# Side-chain changes in an antibody Fv against a Haloferula rhodanese-like protein

The target is a rhodanese-like domain-containing protein from Haloferula, possibly a single domain of it.

Target sequence (residues unprefixed): MPADKLPDPASGFELSVKDVEALAPAIASGELCLVDCREQDEWDFNRITGATLVPLSSFAEAAEQVVNANKPTIVYCHHGIRSMRAASWLRSRGLEQSWSMRGGIDAWSDQIDSAVPKY

Starting Fv (heavy chain H: and light chain L:, each numbered sequentially): VH: EVQLVESGGGLVQPGGSLRLSCAASGFTFIDYVMHWVRQAPGKGLEWVAYINTLSGSTSYADSVKGRFTISADTSKNTAYLQMNSLRAEDTAVYYCARSPIFSPGGDRLDYWGQGTLVTVSS VL: DIQMTQSPSSLSASVGDRVTITCRASQSIFSSLAWYQQKPGKAPKLLIYSASSLQSGVPSRFSGSRSGTDFTLTISSLQPEDFATYYCQQGDDDPYTFGQGTKVEIK

Folding the sequences together gives this model.
């Protein structure tokens, strides 16, 4: 799905893994930011291609670049719990086009890319 | 000084309803996720529910889903647990607790209230 | 749901002993584990978060470690105030779950 086809932020905080897969060209071009809000040890084990690690533990400081870039942003974590918190916080900082990927990298491994190991 | 004060516990018959309150002070309420955790007499801890006070997102243990509703009023710095269709197995001390919204290694309950007793008995 | 299997369910120890309590997660949670201490009639108190990080105000004789899905709470030299029940809790995914507890009693 092209970046201009993102849903109205007022309709919810989540995108499906299928929605994010369709946005891969926009992520690759830098039109959208894909953020992994897990911790370093989780990132070392697996990740989604095109993601930038911004750990939730230091998110208020580490996400300054994300807020300043002011681009549509998709956050993911293991199962979607942490990334809901991150997306919600980004919106509170004025980045209205912030979403959490439903089901996290676990759902991504199951539905999109089985080469990404589960844990 | 951080405080979490539970209230609203008491004796109730099976099938009845009860509303618990958790009044918070001494910290910025929207920086925390609020939890309810219960402990049946002589038993271990059981997580019940949480609410993200910033987004309003909630989650429930399977044992209470459809019967209990967690909510928060940020203007009063208060979390609530509405408990409907109460059963004997819901008898427990109910604690409210908080977790920082941004916590390394997932949720951690870094401050707990002293609890309020709910007894469900005929 | 992630199950937390805690062992032993109880133990007896003397002041000065090294005490070890274990929890095993039913699936990987990386470091998303906390340890709590609870004394009778009191609310639980957080000791360790992120598997090995010591909560502010907790004595350094408490430590936590992780090996895969196995987690350990260690009290290096047991003190009289350490007789309590200890719980582990996973914080990776809802429903959040606790181990069944380990009661540490004075010998």
């Amino acid at each position: 799905m092209p970046a201009d086809k993102l849903p109205d932020p007022a309709s919810g905080f989540e995108l499906s893994v299928k929605d994010v897969e369709a946005l891969a060209p926009a992520i690759a071009s830098g039109e959208l930011c894909l953020v992994d809000c897990r911790e370093q040890d989780e990132w070392d084990f697996n990740r989604i291609t095109g993601a930038t690690l911004v750990p939730l533990s230091s998110f208020a400081e580490a996400a300054e670049q994300v807020v300043n870039a002011n681009k549509p942003t998709i956050v993911y974590c293991h199962h979607g719990i942490r990334s809901m918190r991150a997306a919600s916080w980004l919106r509170s900082r004025g980045l209205e086009q912030s979403w959490s990927m439903r089901g996290g990298i676990d759902a991504w491994s199951d539905q999109i890319d089985s080469a990404v190991p589960k844990y | 000084e951080v405080q979490l004060v539970e209230s609203g516990g008491g004796l109730v018959q099976p099938g009845g309803s009860l509303r618990l309150s958790c009044a918070a002070s001494g910290f910025t309420f929207i920086d925390y996720v609020m939890h309810w955790v219960r402990q049946a007499p002589g038993k271990g801890l059981e997580w019940v529910a949480y609410i993200n006070t910033l987004s309003g997102s909630t989650s429930y243990a399977d044992s209470v889903k459809g019967r209990f509703t967690i909510s928060a009023d940020t203007s009063k710095n208060t979390a609530y647990l509405q408990m409907n269709s109460l059963r004997a197995e819901d008898t427990a001390v109910y604690y409210c607790a908080r977790s920082p919204i941004f916590s390394p290694g997932g949720d951690r309950l870094d401050y707990w209230g002293q609890g309020t007793l709910v007894t469900v008995s005929s | 749901d992630i199950q937390m299997t805690q062992s032993p369910s109880s133990l007896s120890a003397s002041v000065g002993d090294r005490v070890t309590i274990t929890c095993r997660a039913s699936q990987s949670i990386f470091s998303s584990l906390a340890w709590y201490q609870q004394k009778p009639g009191k609310a639980p108190k957080l000791l360790i978060y992120s598997a090995s990080s010591l909560q502010s105000g907790v004595p350094s004789r408490f430590s936590g470690s992780r090996s895969g899905t196995d987690f350990t709470l260690t009290i290096s030299s047991l003190q009289p105030e350490d007789f309590a029940t200890y719980y582990c809790q996973q914080g990776d995914d809802d429903p959040y779950t606790f181990g069944q507890g380990t009661k540490v009693e004075i010998k």

All structures and outcomes here come from computational predictions of the interface, not from measurements.

## Candidate 1: H:Ile101Leu

In the starting design, our first baseline, H:Ile101 of CDR-H3 rests against Arg85 on a target helix. Predicted binding improves when it becomes leucine, and the change is carried forward.

Leucine lies against the same arginine. Moving the branch one carbon farther from the backbone may ease the fit, but the contacts themselves don't explain the gain.

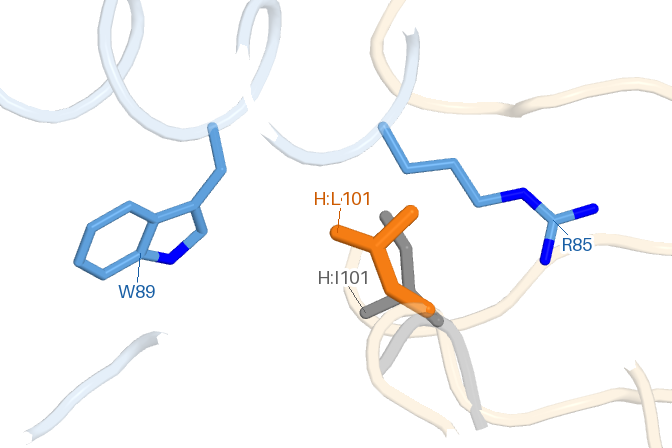
H:Ile101Leu beside target Arg85 and Trp89, with the old side chain in gray, the new one in orange and target residues in blue. Dashes in these pictures mark polar contacts in a single prediction; the text follows the consensus of the predictions, so the two can differ.

## Candidate 2: H:Ser57Gly

H:Ser57, in CDR-H2, only grazes the target's Met84. Trimming it to glycine is predicted to be about neutral, so the baseline stays.

Glycine makes no lasting contact with the target. The serine was probably contributing too little to be missed.

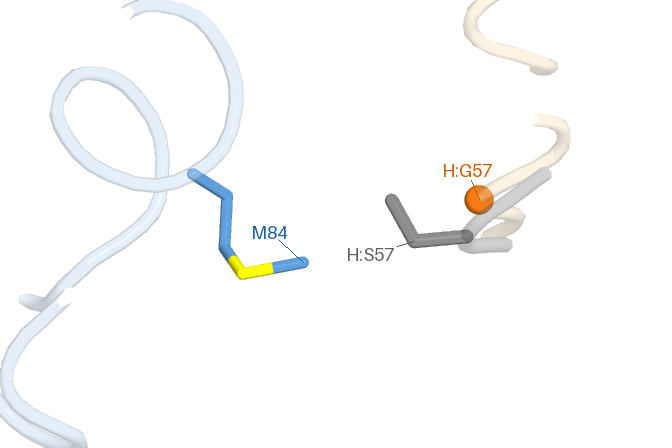
H:Ser57Gly with target Met84.

## Candidate 3: H:Ser103Arg

H:Ser103 sits in CDR-H3, just brushing Leu56 in a target loop. Arginine here makes the modelled binder far less sticky, and the change is dropped.

The complex can no longer be placed with confidence, so there are no new contacts to read. A long, positive side chain may be hard to accommodate near the target's arginines, or it may disturb the CDR loop.

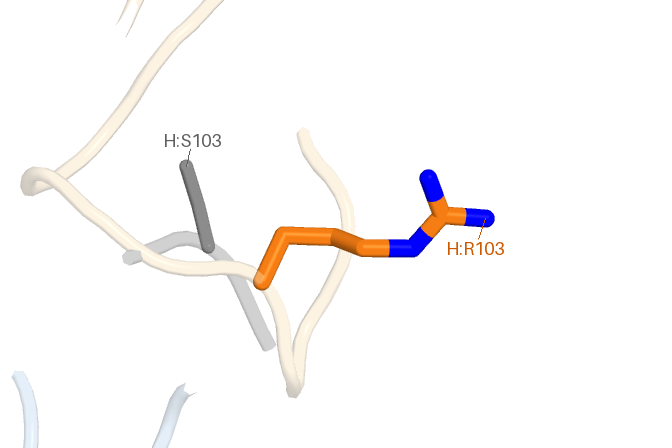
H:Ser103Arg, with no target residue near enough to be drawn.

## Candidate 4: H:Ser57Ile

Back in CDR-H2, the serine that skims target Met84 becomes isoleucine. Computed target engagement improves over the baseline, and H:Ile57 is kept.

Isoleucine packs against both Met84 and Phe13, while H:Leu54 loses its contact with Ser88 and H:Ser55 its contact with Phe13. Methionine and phenylalanine make a greasy patch, which serine and glycine are presumably too small to cover. That would explain why removing the side chain does little while enlarging it helps.

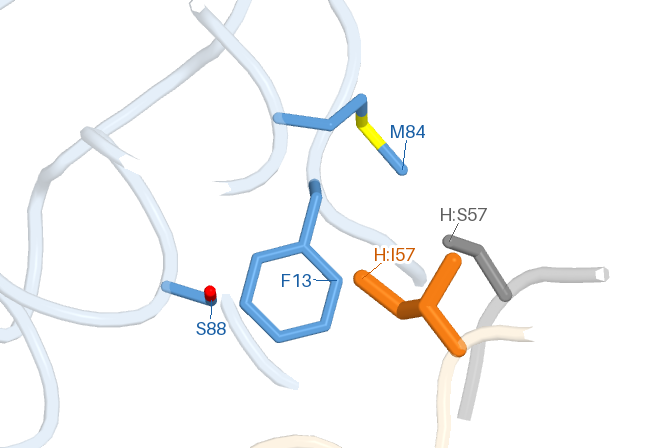
H:Ser57Ile with target Phe13, Met84 and Ser88.

## Candidate 5: H:Gly105Tyr

H:Gly105, in CDR-H3, has only a glancing contact with target Glu39. Tyrosine in its place appears to improve predicted binding by a large margin, and it joins the baseline.

The ring lies against Glu39, Asp41 and Glu42, with a hydrogen bond to Asp41. Tyrosine plausibly suits this acidic patch because it covers surface and can donate a hydrogen bond without adding negative charge. The neighbors adjust too: H:Pro104 now meets Glu39, and L:Asp92 gains a hydrogen bond to His79 while losing its close approach to the like-charged Glu42.

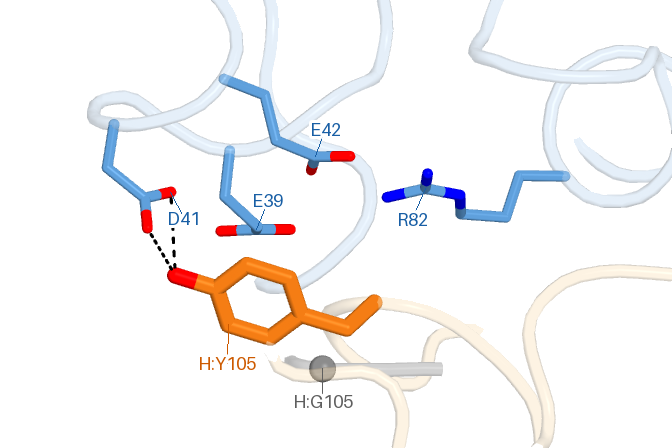
H:Gly105Tyr with target Glu39, Asp41, Glu42 and Arg82.

## Candidate 6: L:Asp92Trp

L:Asp92, in CDR-L3, hydrogen-bonds to the target loop residues His78 and His79 and sits snugly against His78. After the switch to tryptophan, predicted binding is sharply reduced. The aspartate stays.

No reliable binding arrangement emerges. Tryptophan is much bulkier and cannot accept hydrogen bonds as a carboxylate does. It also gives up a negative charge near Arg82, the aspartate's salt-bridge partner in the starting design. Any of these could contribute.

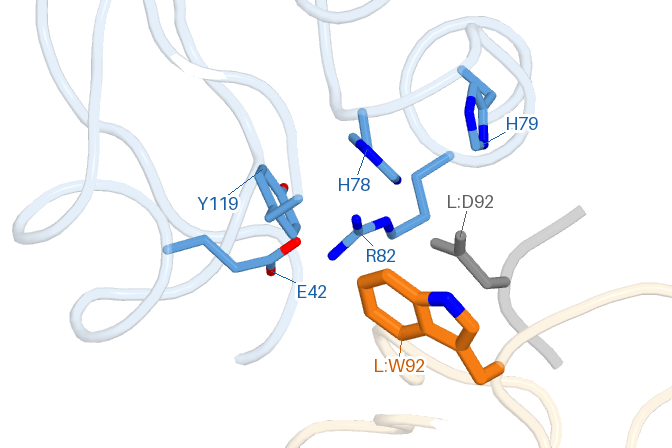
L:Asp92Trp with target Glu42, His78, His79, Arg82 and Tyr119.

## Candidate 7: H:Pro100Glu

H:Pro100 of CDR-H3 is at the very edge of contact with target Arg85. Glutamate here has no clear effect in the prediction and is not adopted.

You might expect a salt bridge, but the glutamate stays as marginal to Arg85 as the proline was. Meanwhile L:Tyr96 loses its hydrogen bond to that arginine. An opposite charge nearby seems to be of little use unless it is positioned to pair.

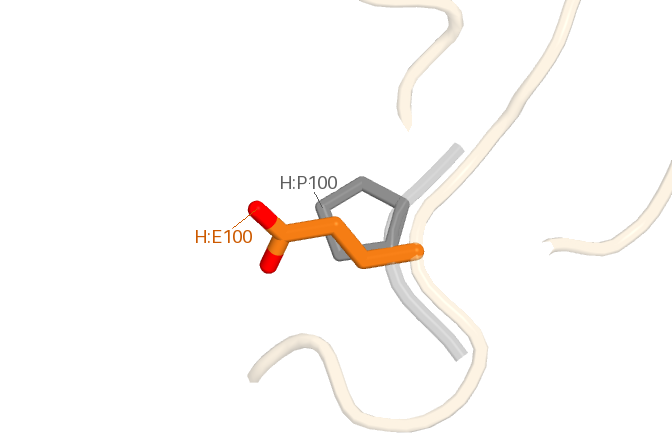
H:Pro100Glu, with no target residue within drawing range.

## Candidate 8: H:Leu101Ile

This reverses the first change, returning the CDR-H3 leucine that leans on target Arg85 to isoleucine. The modelled binder is about as sticky as before, and leucine remains in the baseline.

Isoleucine contacts Arg85 as well. The advantage leucine showed in candidate 1 is therefore not reproduced now that other positions have changed. The contacts don't say why, so I wouldn't make a rule of preferring one isomer.

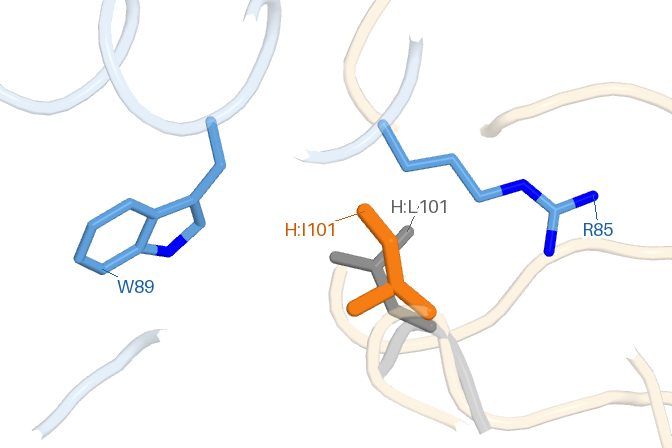
H:Leu101Ile with target Arg85 and Trp89.

## Candidate 9: H:Phe102Trp

H:Phe102, in CDR-H3, nestles among the target's Leu56, Phe59, Ala60 and Trp89. With tryptophan there, computed engagement falls far below the baseline, and the change is discarded.

Tryptophan keeps only the Ala60 contact, and H:Leu54 comes away from Trp89 too. The likely problem is shape: this hydrophobic site takes a phenyl ring, but the larger indole apparently cannot settle into it.

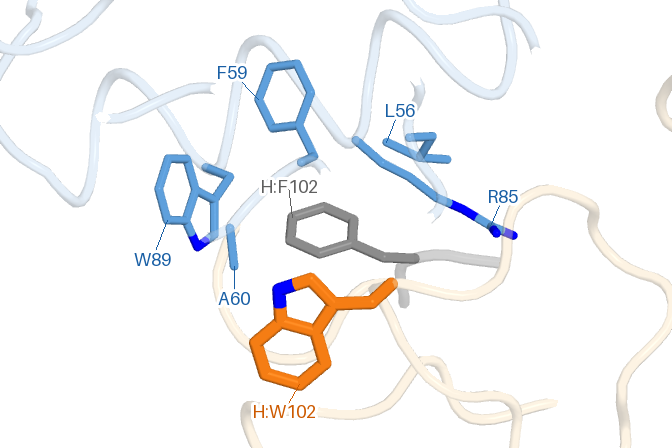
H:Phe102Trp with target Leu56, Phe59, Ala60, Arg85 and Trp89.

## Candidate 10: H:Pro104Ser

H:Pro104 of CDR-H3 lies against Glu39 and Ser57, both in target loops. Serine appears to leave predicted binding about where it was, so the baseline holds.

The serine keeps Glu39 but not Ser57. Its backbone and that of H:Tyr105 now hydrogen-bond to Arg82, while L:Tyr96 loses its bond to Arg85. These gains and losses may roughly cancel, and the proline ring does not look essential.

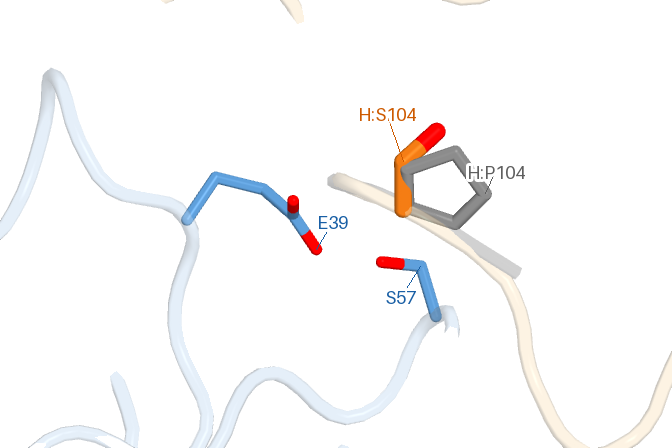
H:Pro104Ser with target Glu39 and Ser57.

## Candidate 11: L:Asp92His

The CDR-L3 aspartate that hydrogen-bonds to target His78 and His79 now becomes histidine. Predicted binding after this change is far weaker, and it is not kept.

As with tryptophan, the model cannot settle on a trustworthy complex. Histidine is smaller than tryptophan and can form hydrogen bonds, so polarity alone does not seem sufficient. Both replacements add a ring and remove the negative charge, which suggests the site needs aspartate's compactness, its charge, or both.

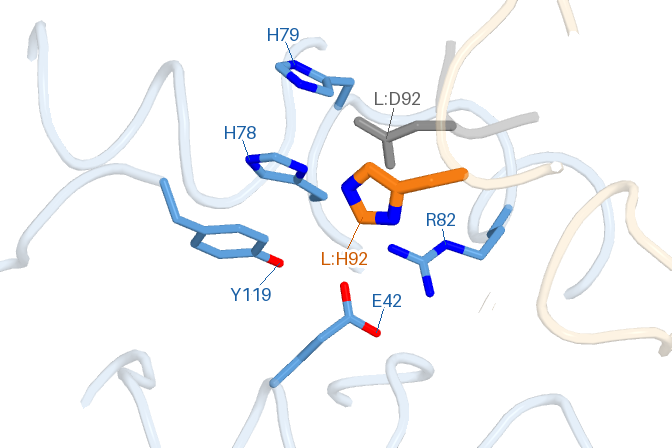
L:Asp92His with target Glu42, His78, His79, Arg82 and Tyr119.

## Candidate 12: H:Asn52Ile and H:Pro104Ala

H:Asn52, in CDR-H2, lightly brushes target Arg85 and Ser88, while H:Pro104, in CDR-H3, contacts Glu39 and Ser57. Replacing them with isoleucine and alanine, respectively, is predicted to be favorable. Both changes enter the baseline.

H:Ile52 packs against Met84 and Arg85, and H:Ala104 retains only Glu39. Around them, H:Tyr50 settles against Arg85, H:Leu54 regains Ser88, and H:Ser55 regains Phe13. Closer nonpolar packing along the target helix is a plausible explanation, but neither change is tested alone, so the credit belongs to the pair.

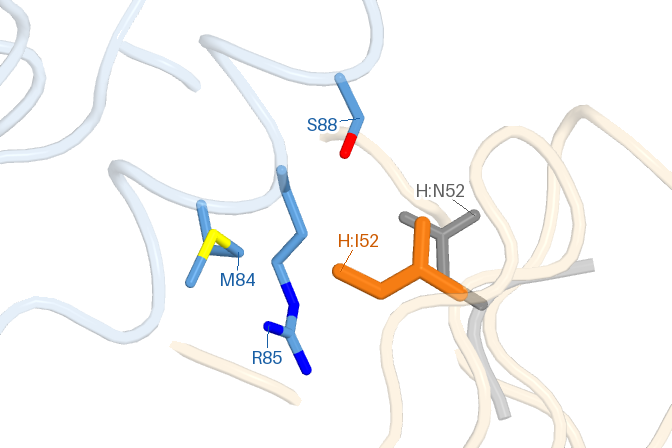
H:Asn52Ile with target Met84, Arg85 and Ser88.

## Candidate 13: H:Val33Asp

H:Val33, in CDR-H1, presses against target Arg85. Aspartate makes the modelled binder neither noticeably more nor less sticky, and valine stays.

This time a salt bridge to Arg85 does form, but the hydrogen bond from L:Tyr96 to that arginine disappears. The new pairing probably just substitutes for existing interactions, and stripping water from a carboxylate has its own cost.

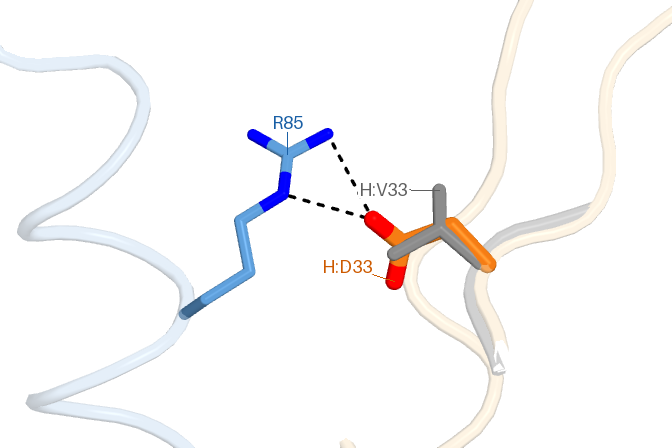
H:Val33Asp with target Arg85.

## Candidate 14: H:Phe102Leu

The CDR-H3 phenylalanine seated among target Leu56, Phe59, Ala60 and Trp89 is replaced with leucine. Computed engagement is comparable to the baseline, which keeps its phenylalanine.

Leucine reaches the same residues, although H:Leu54 loses contact with Trp89 and H:Ser55 with Ser88. Taken with the tryptophan result, this suggests that the site wants a hydrophobic group of limited size and does not require an aromatic one.

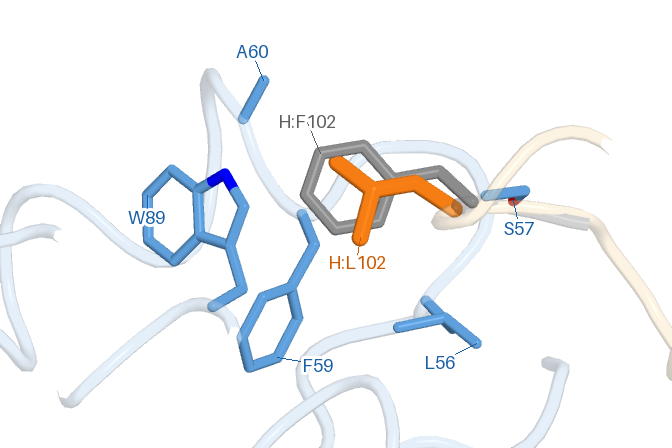
H:Phe102Leu with target Leu56, Ser57, Phe59, Ala60 and Trp89.

## Candidate 15: H:Tyr50Trp and L:Tyr96Met

H:Tyr50 in CDR-H2 and L:Tyr96 in CDR-L3 each hydrogen-bond to target Arg85, and H:Tyr50 also lies against it. Changing them to tryptophan and methionine, respectively, appears to have little net effect on predicted binding. Neither is carried forward.

H:Trp50 still packs against Arg85 without the hydrogen bond, and L:Met96 has no consistent target contact. H:Leu54 also loses Ser88, and L:Asp92 again comes close to the like-charged Glu42. The tyrosines' hydrogen bonds seem dispensable here, though one change could be masking the other.

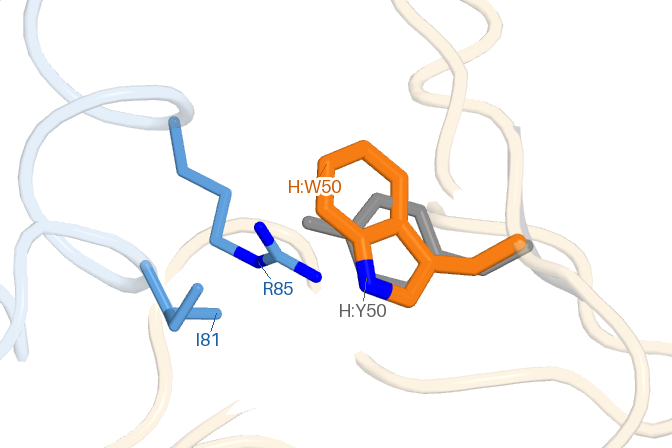
H:Tyr50Trp with target Ile81 and Arg85.

## Candidate 16: H:Leu101Asp

In the current baseline, H:Leu101 of CDR-H3 contacts both Arg85 and Trp89 on the target helix. With aspartate instead, predicted binding is reduced, so leucine is retained.

Aspartate only skims Leu56 and Arg85, forming no salt bridge, and H:Tyr50 stops packing against Arg85. Since leucine and isoleucine both serve here, the position probably needs nonpolar bulk against the arginine's flank more than a partner for its charge.

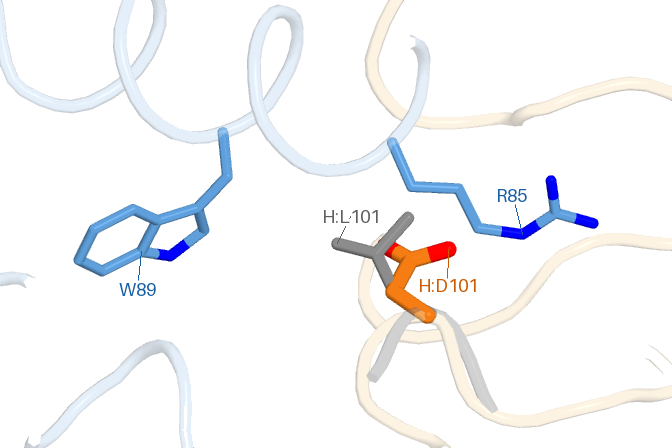
H:Leu101Asp with target Arg85 and Trp89.

## Candidate 17: L:Gln27Thr

L:Gln27, in CDR-L1, makes only slight contact with target His79. Threonine is predicted to be roughly neutral, leaving the baseline as it is.

The shorter side chain has no persistent contact with the target. This position is probably too peripheral for that loss to matter.

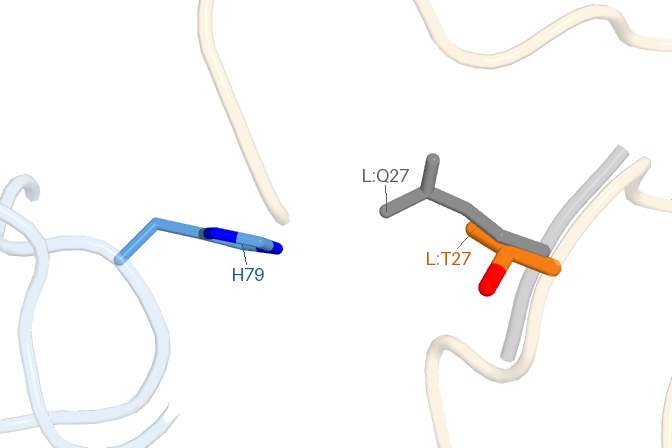
L:Gln27Thr with target His79.

## The best design and what the target wants

Candidate 12 is the best overall, carrying H:Asn52Ile, H:Ser57Ile, H:Ile101Leu, H:Pro104Ala and H:Gly105Tyr with the original light chain. It is predicted to bind far better than the starting design, and its interface is modelled with confidence.

Final sequence: VH: EVQLVESGGGLVQPGGSLRLSCAASGFTFIDYVMHWVRQAPGKGLEWVAYIITLSGITSYADSVKGRFTISADTSKNTAYLQMNSLRAEDTAVYYCARSPLFSAYGDRLDYWGQGTLVTVSS VL: DIQMTQSPSSLSASVGDRVTITCRASQSIFSSLAWYQQKPGKAPKLLIYSASSLQSGVPSRFSGSRSGTDFTLTISSLQPEDFATYYCQQGDDDPYTFGQGTKVEIK

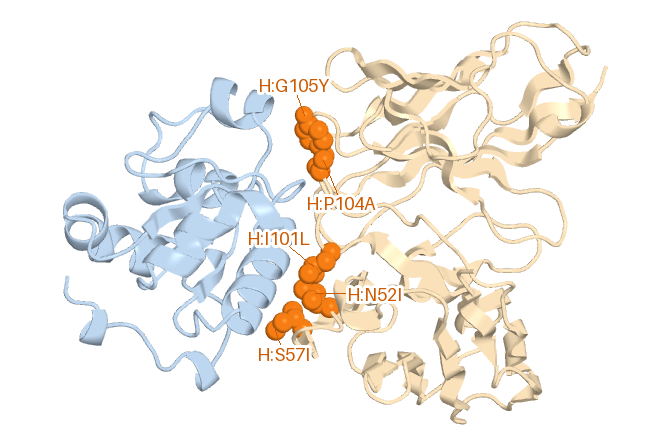
The whole final complex, with the target in pale blue, the binder in pale orange and side chains that differ from the start as orange spheres.

The predictions favor nonpolar packing along the target helix bearing Met84, Arg85 and Trp89. That means leucine or isoleucine at H:101 and isoleucine at H:57, over Phe13 and Met84. H:Ile52 fits the pattern, though its support comes only in combination with H:Ala104. Arg85 already has a salt bridge from H:Asp107 and hydrogen bonds from H:Tyr50 and L:Tyr96. Further acids around it bring no predicted benefit at H:33 or H:100, and a penalty at H:101.

For the hydrophobic site formed by Leu56, Phe59, Ala60 and Trp89, the models favor phenylalanine or leucine at H:102. For the acidic patch of Glu39, Asp41 and Glu42, they strongly favor tyrosine over glycine at H:105. On the light chain, they favor keeping L:Asp92, which hydrogen-bonds to His78 and His79 and forms a salt bridge with Arg82. L:Phe30 also covers Asp41, Glu42, Phe45 and Tyr119, but its importance is untested.

The changes the predictions most disfavor put larger side chains where a smaller one already fits: tryptophan at H:102, arginine at H:103, and tryptophan or histidine at L:92.